Q: Which surface of the target does this antibody Fv cover? The target is an archaeal winged helix-turn-helix domain-containing protein, possibly just one domain of it.

Target sequence: MGQAEVVNFLKKCEKPVTRKEIADGLNWDPIRVSRLLKDLLKGKDIDFIEHQRDEASKLVGYVLLRRTRFFFLVEGYGD

Starting Fv: VH: EVQLVQSGGDLVQPGGSLRLSCAVSGFKVKKRAMTWVRQAPGRGLEWVSLIFPLGVTYYADSVKGRFTISRDNSKNTLYLQMNSLRVEDTAVYYCARGPRFRGTDGKHAYWGQGTLVTVSS VL: DIQMTQSPSALSASVGDRVTITCQASQDIDSYLNWYQQKPGKAPKLLIYDASSLHTGVPSRFSGGGSGTDFTFTISSLQPEDIATYYCHQTYSLPFTFGQGTKVELK

A model of the two together, with the target as the first chain:
Amino acid sequence: MGQAEVVNFLKKCEKPVTRKEIADGLNWDPIRVSRLLKDLLKGKDIDFIEHQRDEASKLVGYVLLRRTRFFFLVEGYGD
Amino acid sequence: EVQLVQSGGDLVQPGGSLRLSCAVSGFKVKKRAMTWVRQAPGRGLEWVSLIFPLGVTYYADSVKGRFTISRDNSKNTLYLQMNSLRVEDTAVYYCARGPRFRGTDGKHAYWGQGTLVTVSS
Amino acid sequence: DIQMTQSPSALSASVGDRVTITCQASQDIDSYLNWYQQKPGKAPKLLIYDASSLHTGVPSRFSGGGSGTDFTFTISSLQPEDIATYYCHQTYSLPFTFGQGTKVELK
């Protein structure tokens, strides 16, 4: 439950986004978002790429402490 | 049938500029992530740049500020604009469908034929 | 950046031999590891994706395995057309990085 809301959030994003950005944007508990992302990845509805710490920090505009996944809808979602 | 047909390779001097083209048929370039990789003569492969469907771009540190990935959706063509070229940019450049160089299930792993860029005095 | 180290850099084998190439990542990449075959003057050809999945149309003598940081690629019975350079490639973390390659030759 909640997968559709994550997908709709990602549809509105202009770029790949972190779990924290999704949780903040939906005003949801990060643990719930993590579970939904795991399910969406398994279903091949979303994908991610990882950035190393420094680049990830530049992309989000604040300091991150480690390599971080950035999520997006799979290519051709809804086709 | 999917084809990625490359053009624009040349011999240029250090400091020069060159634009590579990758003409795509069989899918819409605006709907897929697209990637440039390169291979220096006798060397391994190196990722260069990636563009996502909504236009966000990423670059290898070695080319940031000098190279620009772009596309013309009306011509279904991917570009790599290369400025301030250096001798170490000498390579065969490949375009490929990305970001993982294939579709989720492996069905769409397509690469262009490669084009040689030589940067030499 | 994630460094990918292949072993060996080159090998010679006879037709029918089992060939094994290893690839080690400097950081955990889960199973986001591809294997490519490249012949001189040609673009790389995808053989194995996600560490162990065979790409469409690739002969079953090719296989891959591993996860995390240690990966293997195997040709169960080398054929003359398998003479090429083989590369591993991680697609987990940008910049996506390749191993240095393994040149496979006939004895």

A: It covers the target's strands around F48, I49, E50, H51 and F72, plus neighboring loops. Heavy-chain CDR-H2 meets the nonpolar patch of P16, I49 and F72, CDR-H3 reaches the acidic D47 and E75, and light-chain CDR-L3 pairs with the backbone of E50. Numbering runs sequentially along each chain, not by an antibody scheme. All structures here are predicted, and every outcome comes from scoring their interfaces, not from measurement.

Q: What does light-chain Q27E do?

A: It is computed to be unfavorable, so the starting design remains the current lead. The glutamine rests against target R67 and hydrogen-bonds to it. Glutamate makes a salt bridge there but also sits near target E50, and that repulsion may outweigh the new pairing.

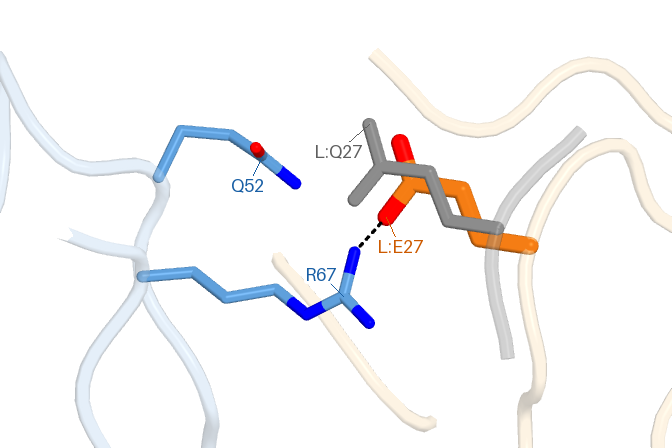
Light-chain Q27E, with the old side chain in gray, the new one in orange, and target Q52 and R67 in blue. In every panel, a dashed line is a polar contact in that particular model; the text counts only contacts that most of the models share.

Q: How about heavy-chain F52N together with heavy-chain P99M?

A: This mutant is far inferior by the score. F52 covers target P16, I49 and F72, while P99 has no steady contact, and the mutant cannot be placed reliably on the target. Losing nonpolar cover is a plausible cause, but the two replacements cannot be judged separately.

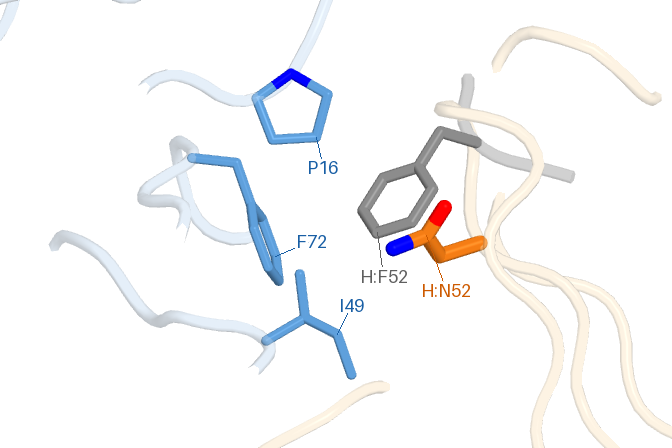
Heavy-chain F52N, with target P16, I49 and F72.

Q: And heavy-chain G103R with light-chain Y92R?

A: The pair is computed to be favorable and becomes the current lead. Heavy-chain R103 grazes target K44, where glycine has no steady contact. Light-chain R92 still lies against target F48 and E50, but trades the tyrosine's hydrogen bonds to the E50 backbone and R69 for a salt bridge with E50, despite the positive R67 and R69 nearby. Light-chain Q27 gains a hydrogen bond to target Q52, while light-chain L94 and F96 lose some packing. Neither replacement can take the credit alone.

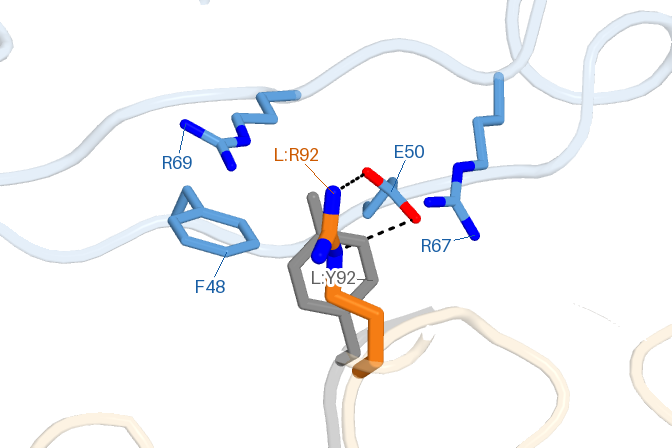
Light-chain Y92R, with target F48, E50, R67 and R69.

Q: What comes of heavy-chain R100Y?

A: It is level with the current lead by the score and is not kept. The salt bridge to target D47 gives way to glancing contact with F48, I49 and F72, and light-chain S93 loses its hydrogen bond to target Q52. That salt bridge appears dispensable, at least with tyrosine in its place.

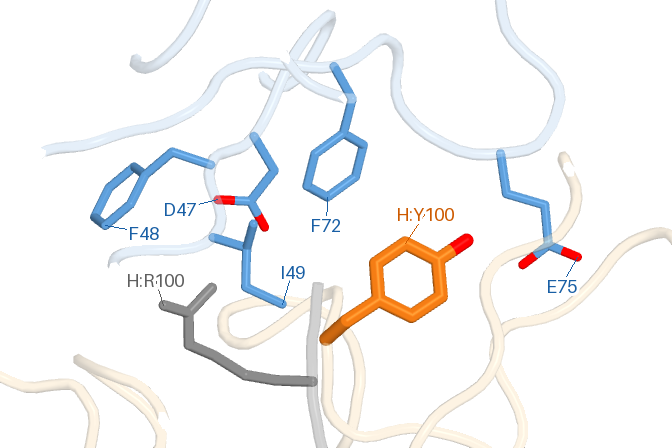
Heavy-chain R100Y, with target D47, F48, I49, F72 and E75.

Q: How does heavy-chain R32Y fare?

A: It is computed to be neutral, and arginine stays. R32 forms a salt bridge with target D79, whereas tyrosine finds no lasting partner. D79 ends the target chain, where a charge pair may be too mobile to add much.

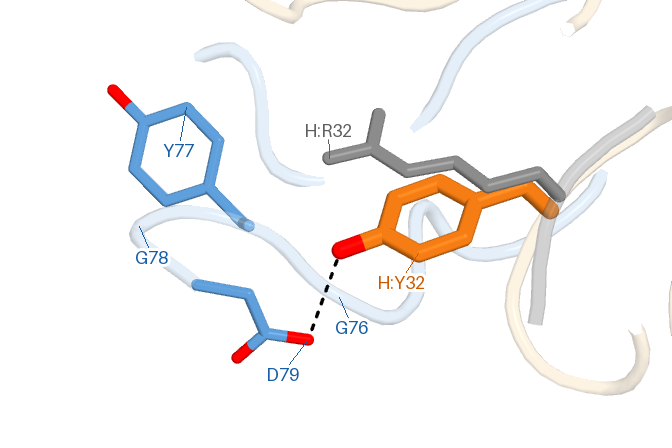
Heavy-chain R32Y, with target G76, Y77, G78 and D79.

Q: What about light-chain S93R?

A: It is computed to be strongly unfavorable. Serine tucks against target E50 and hydrogen-bonds to its backbone, its side chain and Q52. With arginine, the prediction settles on no trustworthy arrangement. The site probably lacks room for a long side chain, even one that complements the charge of E50.

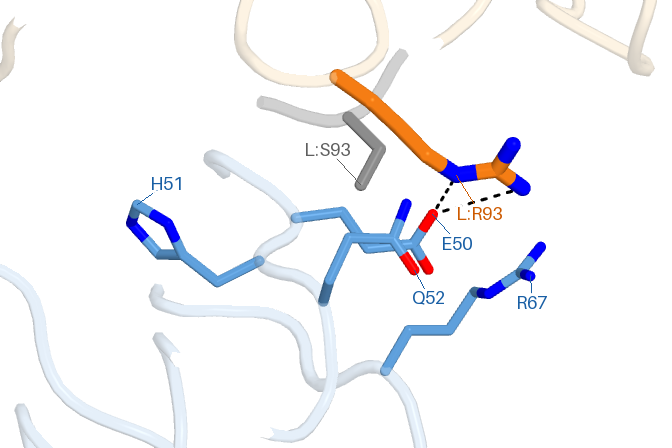
Light-chain S93R, with target E50, H51, Q52 and R67.

Q: What happens with heavy-chain L54N plus heavy-chain F101R?

A: By the score, this mutant is far inferior. N54 keeps the leucine's contact with target E14 and adds a hydrogen bond to its backbone. Position 101 leaves target I49 and F72 for a salt bridge with D47 and a hydrogen bond to the F48 backbone, while heavy-chain R100 loses its own bridge to D47. Uncovering the nonpolar patch may be the cost, though neither replacement is isolated.

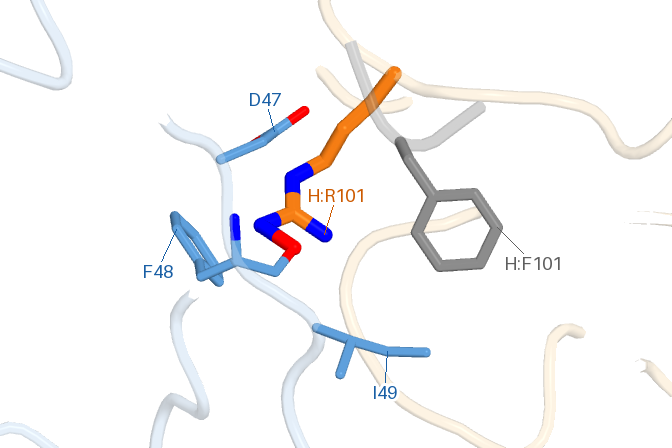
Heavy-chain F101R, with the old binder laid onto the new pose beside target D47, F48 and I49.

Q: And heavy-chain Y58L?

A: This replacement is computed to be highly unfavorable. Tyrosine spans target I49 and H51, but leucine reaches only H51. Heavy-chain F52 also loses touch with target P16, and light-chain S93 with target Q52. A broad ring seems to help seat this part of the interface.

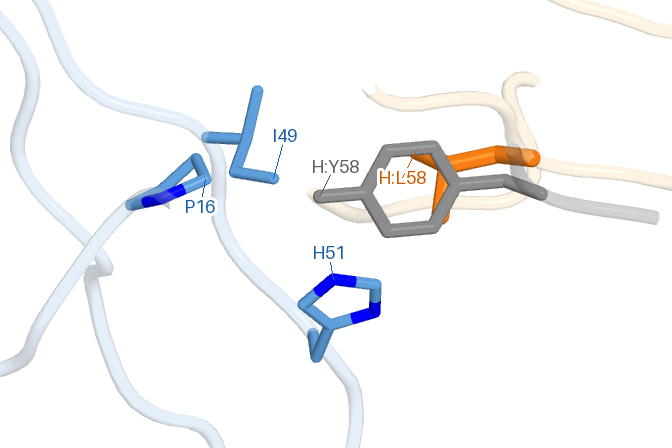
Heavy-chain Y58L, with target P16, I49 and H51.

Q: Where does light-chain R92D land?

A: It is far inferior to the current lead by the score. Arginine leans on target F48 and forms a salt bridge with E50, while the aspartate mutant has no dependable docked position. A short acidic side chain would likely give up the packing and repel E50.

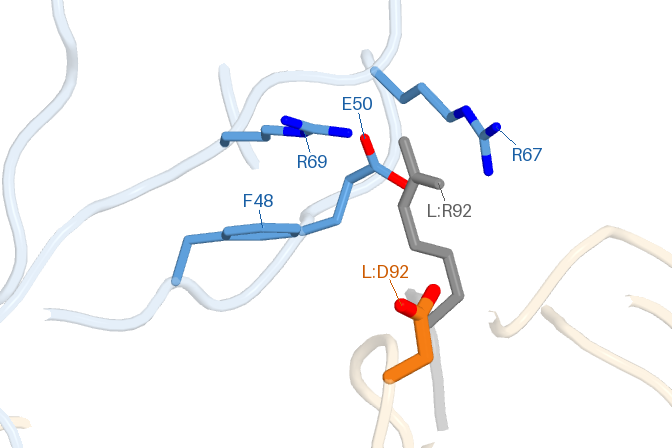
Light-chain R92D, with target F48, E50, R67 and R69.

Q: What does heavy-chain L54K do?

A: It is superior by the score and joins the current lead. Lysine lies against target E14 as leucine does, and adds hydrogen bonds to the backbone of K11 and C13. Carbonyls are often left exposed where a helix runs into a loop, which probably suits the lysine's positive tip.

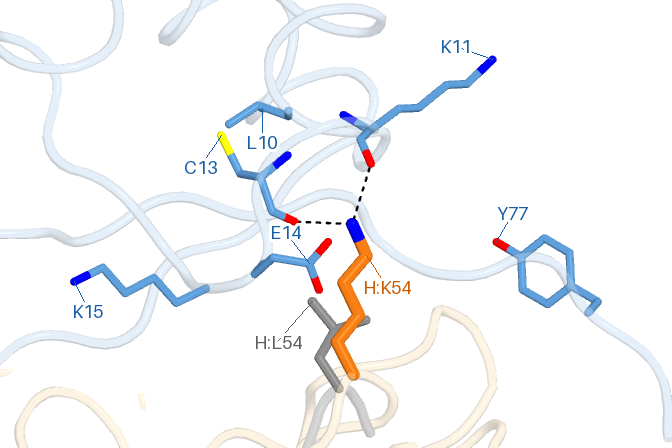
Heavy-chain L54K, with target L10, K11, C13, E14, K15 and Y77.

Q: How about heavy-chain F52W?

A: It is computed to be strongly unfavorable. Tryptophan touches target P16, I49 and F72 just as phenylalanine does. Light-chain S93 loses a hydrogen bond to target E50, and light-chain L94 gains contact with H51. The extra bulk may shift the fit, but these contacts do not explain so large a drop.

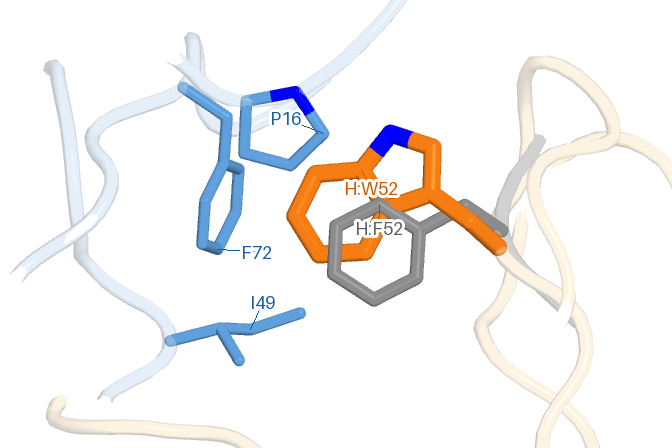
Heavy-chain F52W, with target P16, I49 and F72.

Q: What about heavy-chain R32Y again, now with heavy-chain K54 present?

A: The score is essentially unchanged, and the replacement is left out. In this background neither arginine nor tyrosine holds a steady contact with the target, which fits a peripheral position.

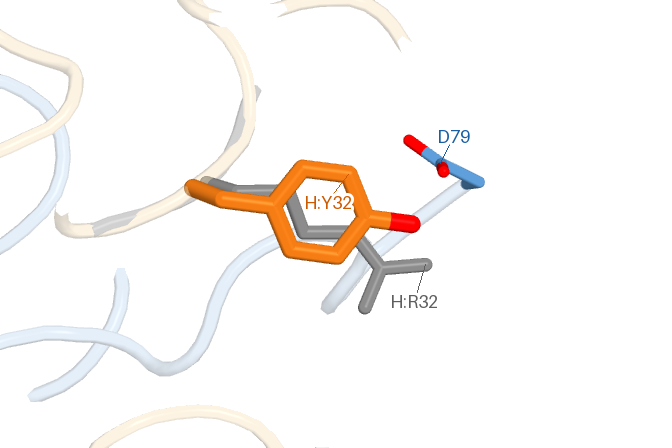
Heavy-chain R32Y, with target D79.

Q: And light-chain R92Y, which restores the starting residue?

A: It is computed to be neutral, so R92 stays. Tyrosine keeps the packing against target F48 and E50, and swaps the E50 salt bridge for hydrogen bonds to the E50 backbone and R69. Heavy-chain F101 and light-chain Q27 gain some packing. This hints that heavy-chain G103R matters in the earlier pair, although the background now differs.

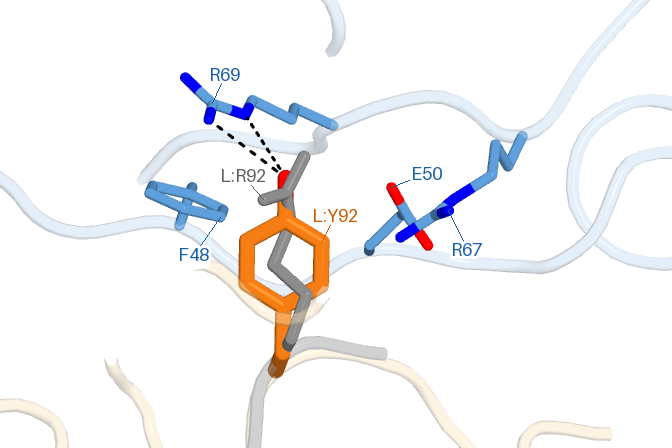
Light-chain R92Y, with target F48, E50, R67 and R69.

Q: How does heavy-chain L50E compare?

A: It is inferior by the score. Leucine only brushes target I49, and glutamate makes no stable contact. Light-chain S93 loses hydrogen bonds to target Q52 and the E50 backbone, despite some new heavy-chain packing elsewhere. A charge beside the nonpolar I49 may be poorly accommodated.

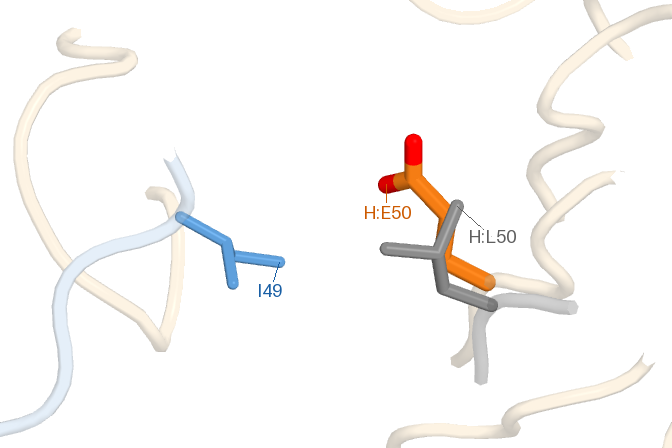
Heavy-chain L50E, with target I49.

Q: What comes of heavy-chain F52L?

A: It is computed to be favorable and is carried into the current lead. Leucine keeps the contacts with target P16, I49 and F72. Heavy-chain F101 gains contact with target D47, while light-chain S93 loses its bonds to Q52 and the E50 backbone. A smaller nonpolar side chain may fit the patch more comfortably, though the contacts alone do not establish why.

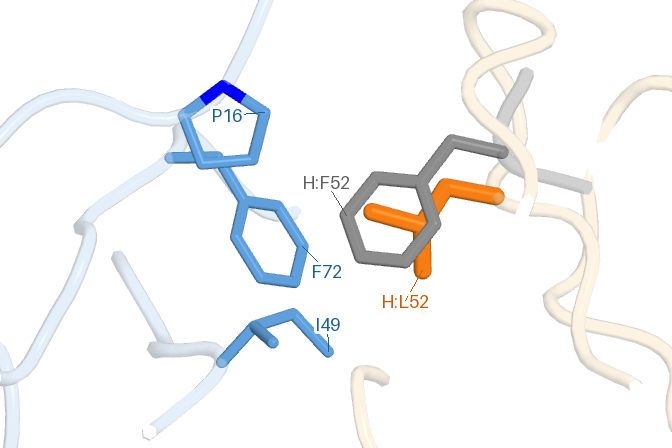
Heavy-chain F52L, with target P16, I49 and F72.

Q: What about heavy-chain R100V combined with light-chain S93A?

A: The combination is inferior by the score. Valine loses the arginine's salt bridge to target D47 and hydrogen bond to the F48 backbone, although heavy-chain R102 takes over both. Alanine still touches target E50 but lacks the serine's hydrogen bond. Heavy-chain F101 also loses a backbone bond to D47, and light-chain D30 its salt bridge to target R69. Either replacement, or both, could be responsible.

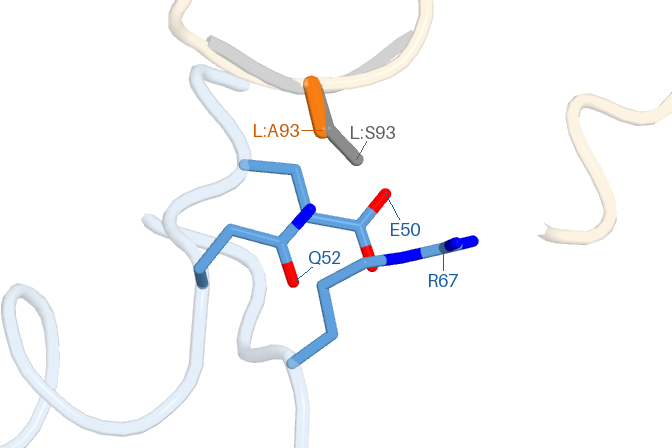
Light-chain S93A, with target E50, Q52 and R67.

Q: And heavy-chain Y58F?

A: It roughly ties with the current lead by the score, and tyrosine stays. Phenylalanine spans the same target residues, I49 and H51. Set beside the leucine result, this suggests that the ring matters and the hydroxyl adds little.

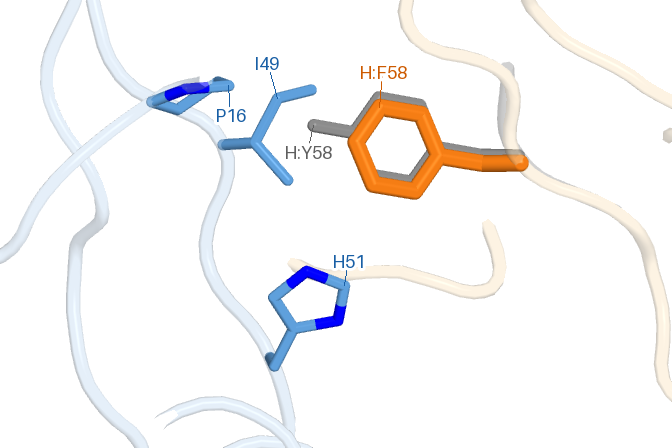
Heavy-chain Y58F, with target P16, I49 and H51.

Q: What does heavy-chain L52E do?

A: It is computed to be highly unfavorable. Glutamate keeps contact with target P16 but loses I49 and F72, while heavy-chain R100 gains contact with F48. A carboxylate is probably a poor match for this nonpolar patch.

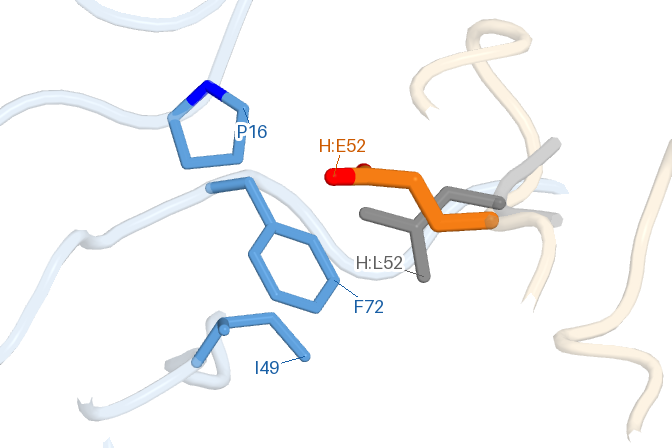
Heavy-chain L52E, with target P16, I49 and F72.

Q: Which design is best overall?

A: It is the one carrying heavy-chain F52L, L54K and G103R with light-chain Y92R. It is far superior to the start by the score, and its interface is predicted with confidence. In that model, heavy-chain R103 forms a salt bridge with target D45.

Final Fv: VH: EVQLVQSGGDLVQPGGSLRLSCAVSGFKVKKRAMTWVRQAPGRGLEWVSLILPKGVTYYADSVKGRFTISRDNSKNTLYLQMNSLRVEDTAVYYCARGPRFRRTDGKHAYWGQGTLVTVSS VL: DIQMTQSPSALSASVGDRVTITCQASQDIDSYLNWYQQKPGKAPKLLIYDASSLHTGVPSRFSGGGSGTDFTFTISSLQPEDIATYYCHQTRSLPFTFGQGTKVELK

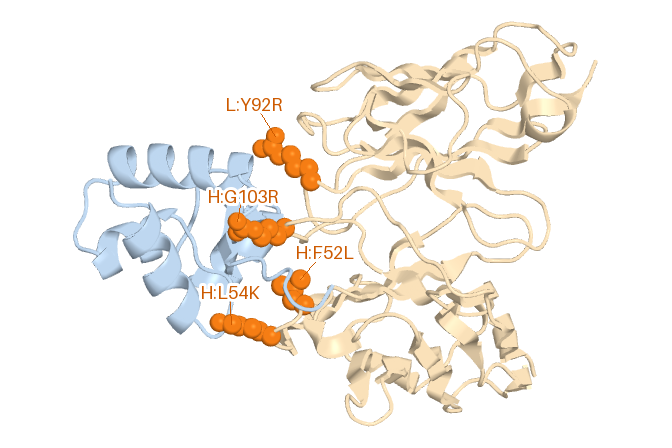
The whole final complex, with the target in pale blue, the binder in pale orange and the side chains that differ from the start as orange spheres.

Q: So what does this target want from a binder?

A: The predictions favor nonpolar cover over target P16, I49 and F72. At heavy-chain 52, leucine does best, ahead of phenylalanine, and heavy-chain 58 calls for an aromatic ring across I49 and H51. Heavy-chain F101 covers the same patch, though its contribution is not isolated.

Around that core, they favor lysine at heavy-chain 54 for the target backbone at K11 and C13, a small serine at light-chain 93 beside target E50, and arginine or tyrosine at light-chain 92. Heavy-chain R103 may help near target D45, while heavy-chain 32 and 100 each accept arginine or tyrosine.

They disfavor acidic side chains at heavy-chain 50 and 52 and at light-chain 27 and 92, as well as tryptophan at heavy-chain 52, leucine at heavy-chain 58 and arginine at light-chain 93.